Mutational analysis of a minibinder against a DUF3805 domain-containing protein

The target is a DUF3805 domain-containing protein from Planctomycetaceae.

Target sequence: MNFFNEYGISFEYPSEWELSKEVDETNGEIQVSVYGADSSFWLISLYFVEIPPEELLAQSVKVFRDEYNELDIYEFKGTMAGKECVGHDIEFVCSELINSAYLRVFKTELFTAFVLYQGTDQDLKTTLKDLEAISTSLECFDNDFEGYLNIV

Starting binder sequence: MKKEEREQRVKEYLIIIFLVRRLMKRNPEIDPEIKEEGERELDELEELADKAKEDEEDFEEFMEKVDEFKKKLAEEGYLPEKDVKLLERVFGR

Backbone model:
């Protein structure tokens, strides 16, 4: 397992997966992505601008609607990084392959986070547990109760 | 330092500058004149940033100005110590 710990987030990911970082200072965005050898990937985008989680989520769903004719979209509510989290599970067809995408948004005192992980349904038979493990390992700078309690 | 590494670090500092500006703006307890002074210093840092991405000498000047500004954050009251510690925790600086 590899460990990432920058920008106020930390997570664990498989040793053979590749990590990429991108900074878009114009949009106040930092993106960290990890890629498997197959179609599977997990990413987190940190938005340091003031953007409501629901708005960010709606913009992300629009990207999928603009790209694909057939979507099955399901609501998600739960927790991530110890925070209230909303999102969608999306099933779509790309080049005759079924894909699943898992969209999750939450906010902290400093950023709004967007997490996306996906792959083809065939690849996910192997990798979904790895993607879920990355998500379960995710922590933020305010996982100390003081910071988190002040937001709520 | 390679150009790519220099560019990445400048971009990260631009994110930090953005956060400082946002935190100052939303804090009603900070004196408006202090906010205005802080805004001018942040504007100055942003103006240096484009050159700092391209040239190592300009990058060293940028870093000197960033270090000076970091000292001023608490000393001049641009941000409360709580917020300064939060930024250090997030960016390790």
């Amino acid at each position: 397992m590899n460990f990432f710990n920058e920008y106020g987030i930390s997570f664990e990911y498989p040793s053979e997966w590749e990590l990429s970082k991108e900074v878009d200072e114009t949009n106040g965005e930092i993106q960290v992505s990890v890629y498997g050898a197959d179609s599977s990937f997990w990413l987190i985008s940190l938005y340091f601008v003031e953007i409501p989680p629901e708005e960010l989520l709606a913009q992300s769903v629009k990207v999928f609607r603009d790209e694909y004719n057939e979507l099955d979209i399901y609501e998600f509510k739960g927790t991530m990084a110890g925070k209230e989290c909303v999102g969608h599970d999306i099933e779509f067809v790309c080049s005759e392959l079924i894909n699943s995408a898992y969209l999750r948004v939450f906010k902290t005192e400093l950023f709004t986070a967007f997490v996306l992980y996906q792959g083809t349904d065939q690849d996910l038979k192997t990798t979904l547990k790895d993607l879920e493990a990355i998500s379960t390992s995710l922590e933020c700078f305010d996982n100390d109760f003081e910071g988190y309690l002040n937001i709520v | 330092m390679k150009k790519e590494e220099r560019e990445q670090r400048v971009k990260e500092y631009l994110i930090i500058i953005f956060l400082v500006r946002r935190l100052m703006k939303r804090n009603p307890e900070i004196d408006p004149e202090i906010k205005e002074e802080g805004e001018r210093e942040l504007d100055e840092l942003e103006e240096l940033a484009d050159k700092a991405k391209e040239d190592e000498e300009d990058f060293e000047e940028f870093m000197e100005k960033v270090d000076e500004f970091k000292k001023k954050l608490a000393e001049e009251g641009y941000l409360p110590e709580k917020d300064v510690k939060l930024l250090e925790r997030v960016f390790g600086r």

Nothing here is measured: all structures and effects on binding are a model's predictions.

Step 1. The binder is mutated from F to I at position 18, in helix 1, where the phenylalanine rests against target F48 and V49. Relative to the starting design, the variant is predicted to bind better, and it becomes the running best. I18 only grazes target E25, G28, F48 and V49. Closer contact therefore does not explain the gain; a smaller side chain may simply be easier to accommodate here.

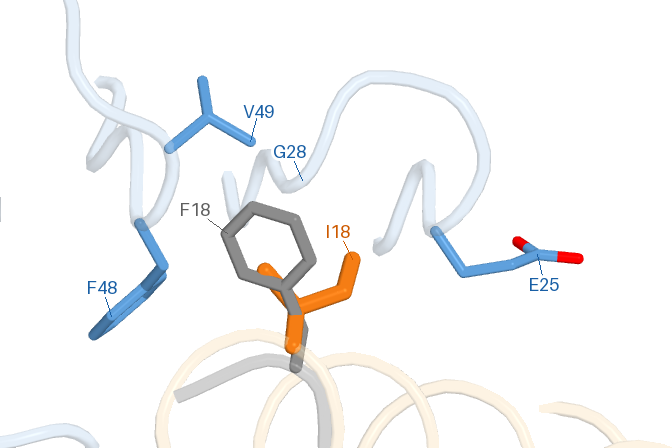
F to I at binder position 18 beside target E25, G28, F48 and V49, with the old side chain gray, the new one orange and target residues blue. These views use one predicted model apiece and draw its polar contacts as dashes; only those that persist from model to model count as bonds in the text.

Step 2. Three mutations enter together: Q to M at position 8 and I to L at 16, in helix 1, and K to E at 70, in helix 3. Binder Q8 brushes target Y7, K21 and V23; the other two make no lasting contact. In a word, predicted binding is better, and all three are carried forward. M8 lies against target V23, while binder V90 gains contact with target F48 and binder F91 trades target Y7 for I30. Hydrogen bonds to the target backbone at G8 and E109 disappear. Improved nonpolar packing is a plausible cause, but no single mutation can be credited.

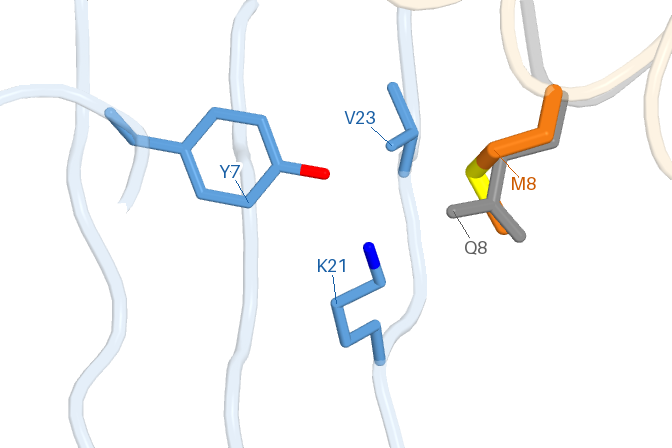
Q to M at binder position 8, with target Y7, K21 and V23.

Step 3. The mutation is R to K at position 89, in helix 4. The arginine contacts target F141 and hydrogen-bonds to its backbone. Modelled binding resembles that of the running best, which is retained. K89 keeps the contact without the hydrogen bond, suggesting that this bond contributes little.

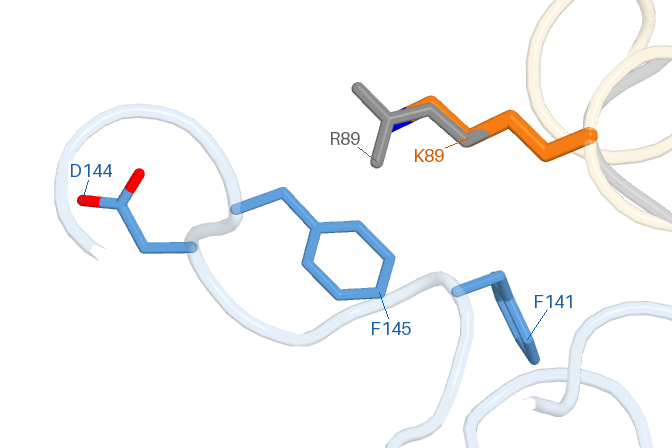
R to K at binder position 89, with target F141, D144 and F145.

Step 4. I to Y at position 15 replaces a helix 1 residue nestled among target V23, E25, G28, I30 and F48. Predicted affinity falls sharply relative to the running best, and the mutation is dropped. The variant cannot be placed reliably on the target, so its contacts are unknown. A large ring with a polar tip probably does not fit this mostly nonpolar site.

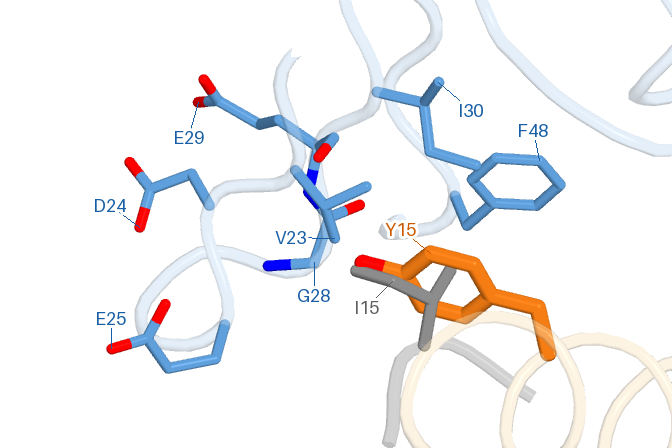
I to Y at binder position 15, with target V23, E25, G28, I30 and F48.

Step 5. This step combines R to M at position 22 and R to Y at 26, in helix 1, with K to M at 85 and R to F at 89, in helix 4. Binder R22 hydrogen-bonds to the backbone of target F48 and L110, contacts V49 and forms a salt bridge with E50. Binder R26 pairs with target E109, binder R89 engages target F141, and binder K85 has no regular partner. Together, the mutations severely compromise expected affinity, and none is kept. No dependable binding geometry emerges. Removing positive charge opposite the target's glutamates is a likely cause, though the mutations are not separated.

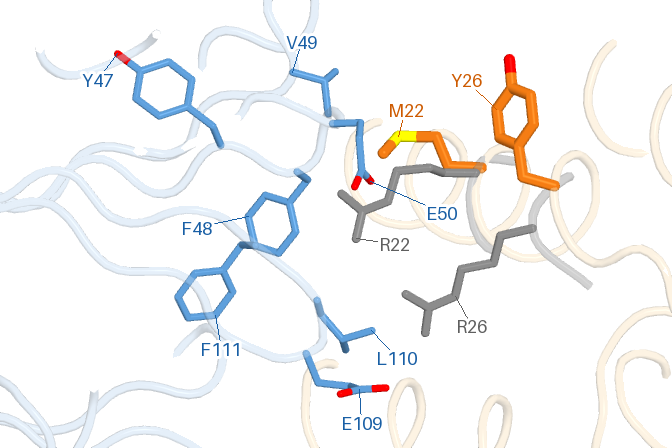
R to M at binder position 22 and R to Y at 26, overlaid on the earlier design's pose, with target F48, E50, E109 and L110.

Step 6. M to I at position 8 alters the helix 1 residue that lies against target V23. Relative to the running best, the variant is expected to bind about the same, and M8 stays. I8 only skims V23, and binder F91 loses its contact with target I30, so neither interaction appears decisive.

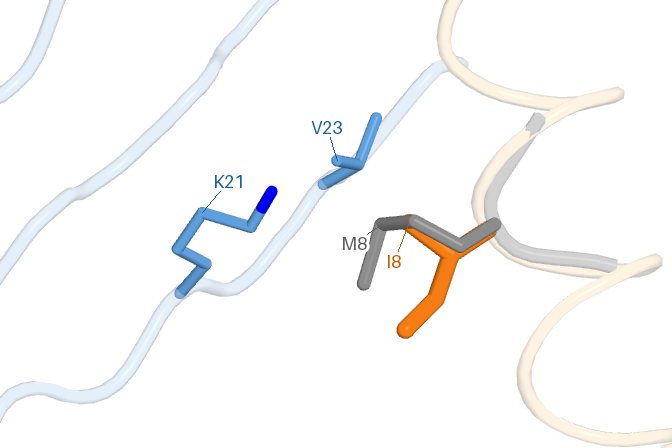
M to I at binder position 8, with target K21 and V23.

Step 7. The mutation is K to F at position 11, in helix 1, where the lysine lies along target V23 and E25. In short, predicted binding is far worse than for the running best, and K11 stays. The model finds no convincing arrangement for the complex. Lysine may suit this spot by offering a flexible hydrocarbon stem to V23 and a positive charge near E25, a combination phenylalanine lacks.

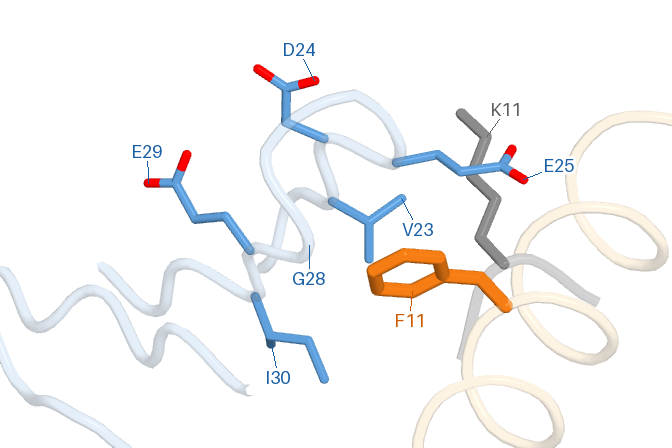
K to F at binder position 11, with target V23, D24, E25 and I30.

Step 8. R to M at position 89 replaces the helix 4 arginine that touches target F141 and bonds to its backbone. Computed binding is comparable to that of the running best, which stands. M89 contacts target F141 and Y148, and binder K82 forms a salt bridge with target E109. As with lysine, a long side chain reaching F141 seems sufficient.

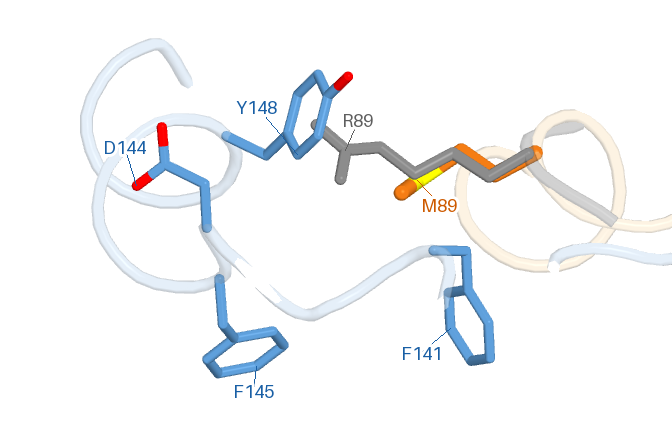
R to M at binder position 89, with target F141, D144, F145 and Y148.

Step 9. The mutation is L to Q at position 86, in helix 4, where the leucine sits against target L110 and F141. Predicted affinity stays level with the running best, and L86 is retained. Q86 preserves both contacts and hydrogen-bonds to target E109, whose backbone also regains a bond from binder R22. These polar gains may just offset the lost hydrophobicity.

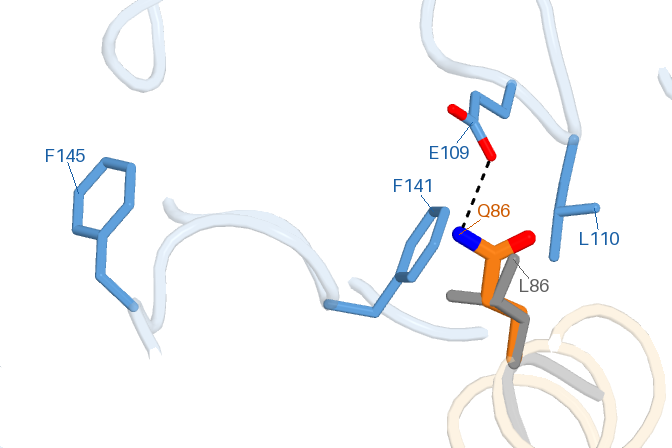
L to Q at binder position 86, with target E109, L110, F141 and F145.

Step 10. Helix 1 receives M to Y at position 8, E to I at 12 and I to H at 15, and helix 4 receives V to Y at 90. Binder M8 touches target V23, and binder E12 hydrogen-bonds to target Y7 near the like-charged target E6. Binder I15 fills the site around target I30, while binder V90 meets target Y7, G8, F48, L110 and F141. Introduced together, these mutations greatly weaken modelled affinity and are discarded. The binder's placement becomes uncertain. Crowding at the enclosed positions 15 and 90 is plausible, but individual effects are unresolved.

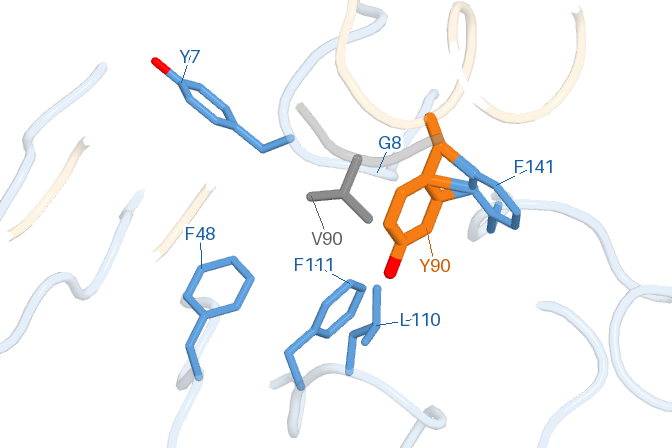
V to Y at binder position 90, with target Y7, G8, F48, L110 and F141.

Step 11. K to Y at position 11 replaces the helix 1 lysine beside target V23 and E25. Relative to the running best, the variant is predicted to bind far worse and is set aside. Y11 still touches both residues, and binder R22 gains a hydrogen bond to the backbone of target E109, so the contacts do not explain the loss. As with phenylalanine, the missing charge or flexibility may matter.

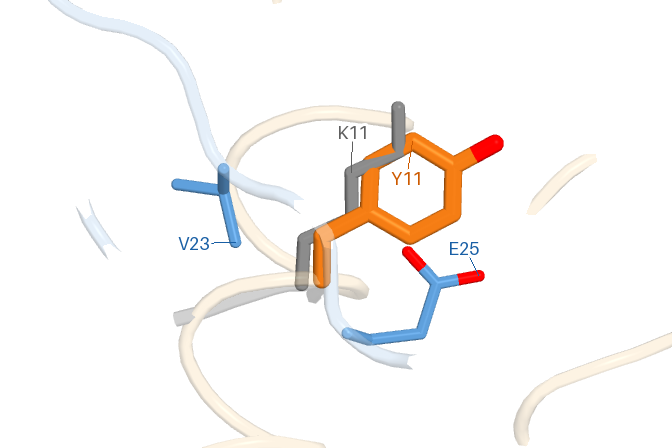
K to Y at binder position 11, with target V23 and E25.

Step 12. Helix 1 takes E to D at position 12, L to Y at 14 and R to P at 22. The original residues engage, respectively, target Y7, target E25, and target F48, V49, E50 and L110. Put briefly, expected binding is far worse, and the running best is unchanged. No trustworthy bound structure is obtained. Proline cannot reproduce the arginine's bonds and tends to break helices, although the other mutations may also contribute.

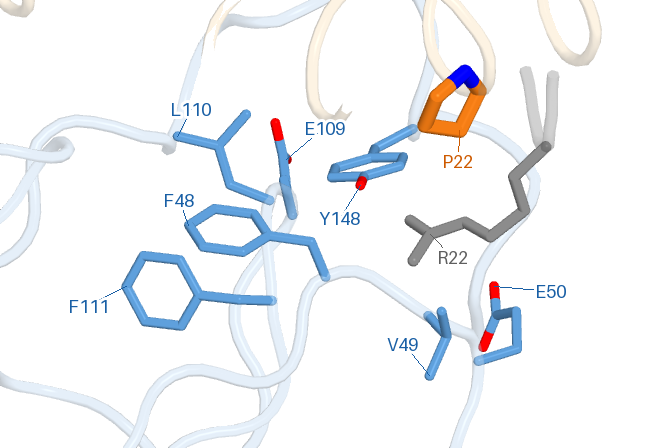
R to P at binder position 22, with target F48, V49, E50 and L110.

Step 13. The mutations are V to I at position 20 in helix 1, G to A at 38 and E to K at 44 in helix 2, and G to P at 92 in a loop. None of the original residues consistently touches the target. Predicted binding surpasses that of the running best, and all four are carried forward. The new residues also lack persistent contacts, leaving the gain unexplained at the interface. Replacing glycines might stiffen the binder, and the added positive charge might suit this acidic target, but neither effect is isolated.

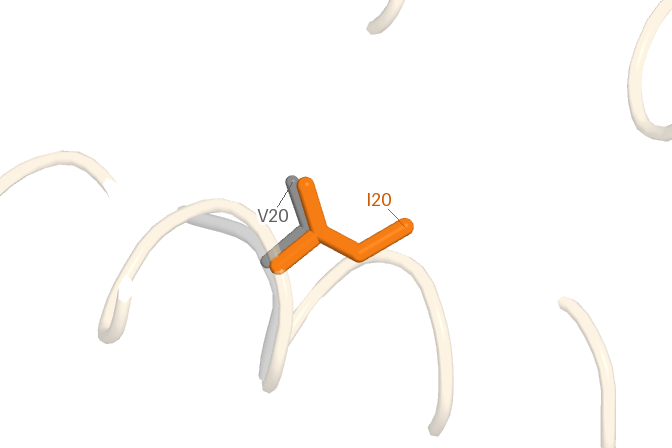
V to I at binder position 20, with no target residue near enough to show.

Step 14. M to L at position 8 changes the helix 1 side chain adjoining target V23. Computed affinity holds level with the running best, which keeps M8. L8 makes the same contact. Methionine, isoleucine and leucine thus appear interchangeable here, probably because the contact demands no particular shape.

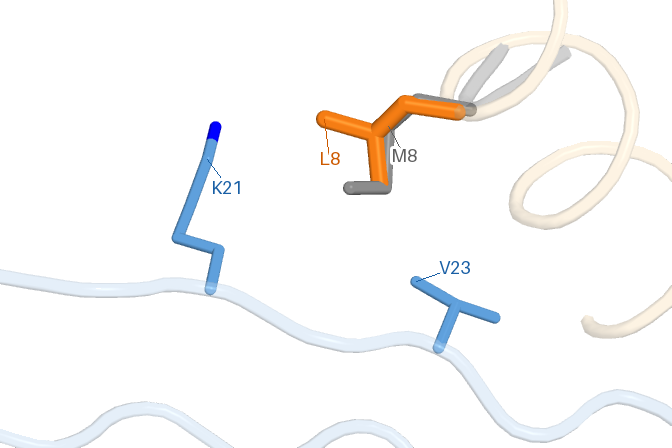
M to L at binder position 8, with target K21 and V23.

Step 15. K to E at position 53, in helix 2, reverses the charge of a residue that forms a salt bridge with target E25. Introduced into the binder, the mutation leaves predicted affinity essentially conserved, and it is not adopted. E53 has no stable target partner. The bridge seems dispensable, perhaps because exposure to water weakens it.

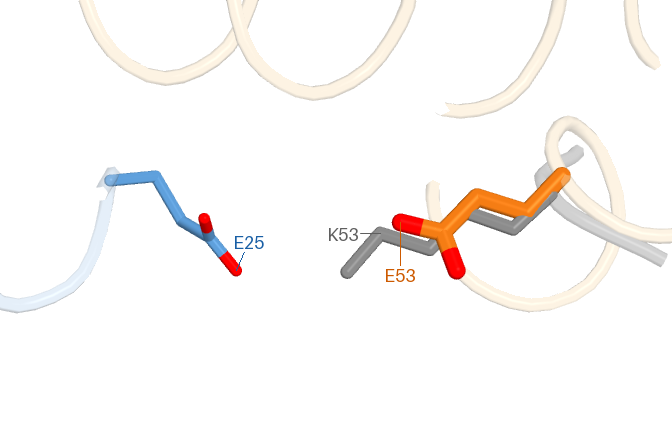
K to E at binder position 53, with target E25.

Step 16. The mutation is L to F at position 86, in helix 4, where the leucine now contacts target E109, L110 and F141. Relative to the running best, the variant is predicted to bind worse, and L86 stays. F86 touches target L110, F141, D142 and N143. Binder R89 loses its hydrogen bond to target F141 and a salt bridge with target D144, and binder V90 parts from target L110. Despite new contacts elsewhere with target Y7 and F48, the bulkier ring appears to unsettle its neighbors.

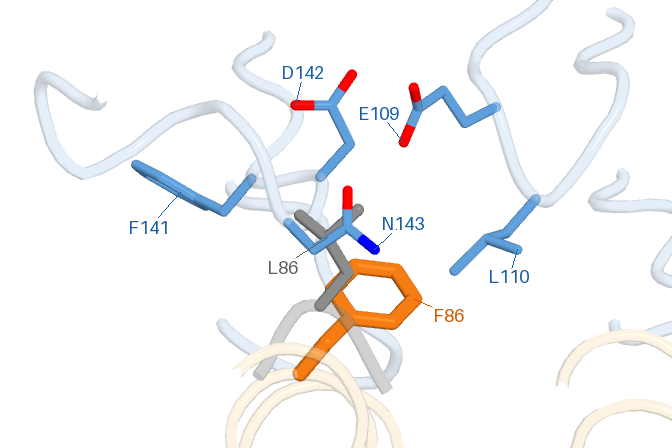
L to F at binder position 86, with target E109, L110, F141, D142 and N143.

Step 17. K to D at position 11 and L to F at 19, in helix 1, accompany L to E at 86, in helix 4. The original residues contact, respectively, target V23 and E25, target F48 and L110, and target E109, L110 and F141. In sum, modelled binding is far worse than for the running best, and the set is dropped. D11 sits close to target E25, F19 additionally reaches target F145, and E86 shifts to target D144 and F145. Binder E12 gains a salt bridge with target K21, while binder K53 loses its own. Repulsion at both new carboxylates is a reasonable inference, though no mutation is tested alone.

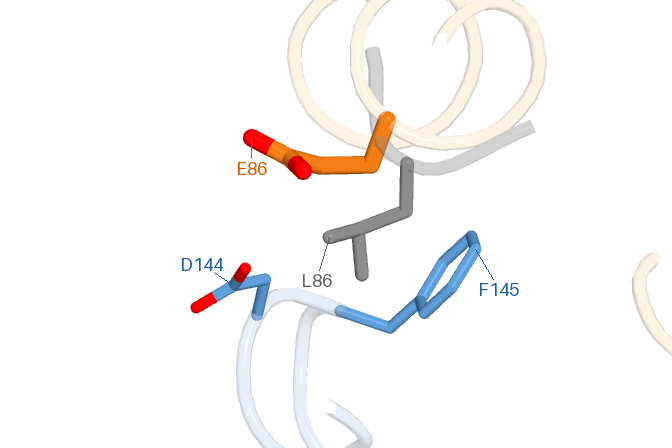
L to E at binder position 86, with the old binder overlaid on the new pose beside target D144 and F145.

Step 18. I to V at position 18 shortens the helix 1 residue that grazes target E25, G28, F48 and V49. Expected binding resembles that of the running best, so I18 remains. V18 retains only faint contact with target F48 and V49, consistent with a position that favors a compact side chain over an aromatic ring.

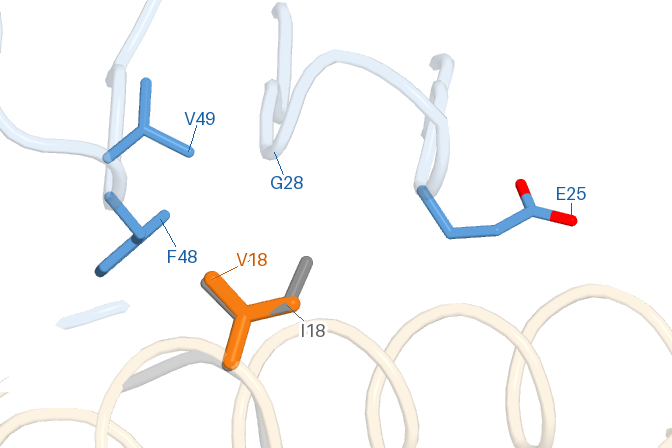
I to V at binder position 18, with target E25, G28, F48 and V49.

The best design overall is that of step 13, which is predicted, with a confidently modelled interface, to bind far better than the start. Its new residues are M8, L16, I18, I20, A38, K44, E70 and P92.

Final binder sequence: MKKEEREMRVKEYLILIILIRRLMKRNPEIDPEIKEEAERELDKLEELADKAKEDEEDFEEFMEKVDEFEKKLAEEGYLPEKDVKLLERVFPR

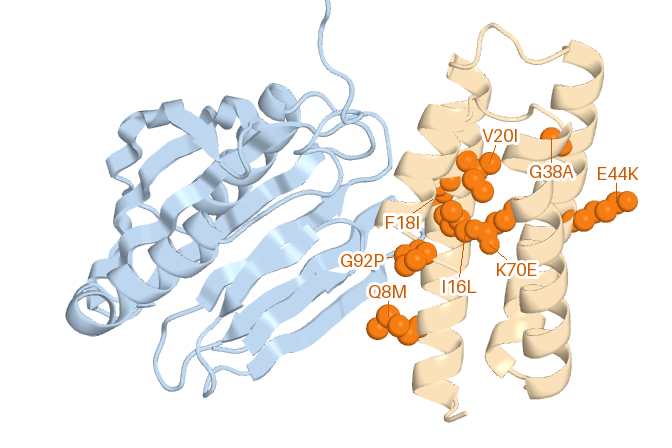
The final complex, with the target pale blue, the binder pale orange and side chains that differ from the start as orange spheres.

The predictions favor a binder whose helices 1 and 4 cover the target's nonpolar surface at Y7, V23, I30, F48, L110 and F141. Binder I15, L19, L86, V90 and the loop residue F91 carry this packing, flanked by L14 and L23. Around it, binder K11 lies beside target E25, binder E12 bonds to target Y7, and binder R22 engages target E50 and nearby backbone. Single mutations support keeping lysine at 11 and isoleucine at 15; the case for binder E12, L19, R22 and V90 rests on contacts and combined mutations.

The predictions also favor isoleucine or valine at binder position 18, and accept methionine, isoleucine or leucine at 8, leucine or glutamine at 86, arginine, lysine or methionine at 89, and either charge at 53. They disfavor aromatic rings at 11, 15, 18 and 86 and, less certainly, acidic residues at 11 and 86, proline within helix 1, and loss of the arginines at 22 and 26. Mutations outside the contact surface can also improve predicted binding.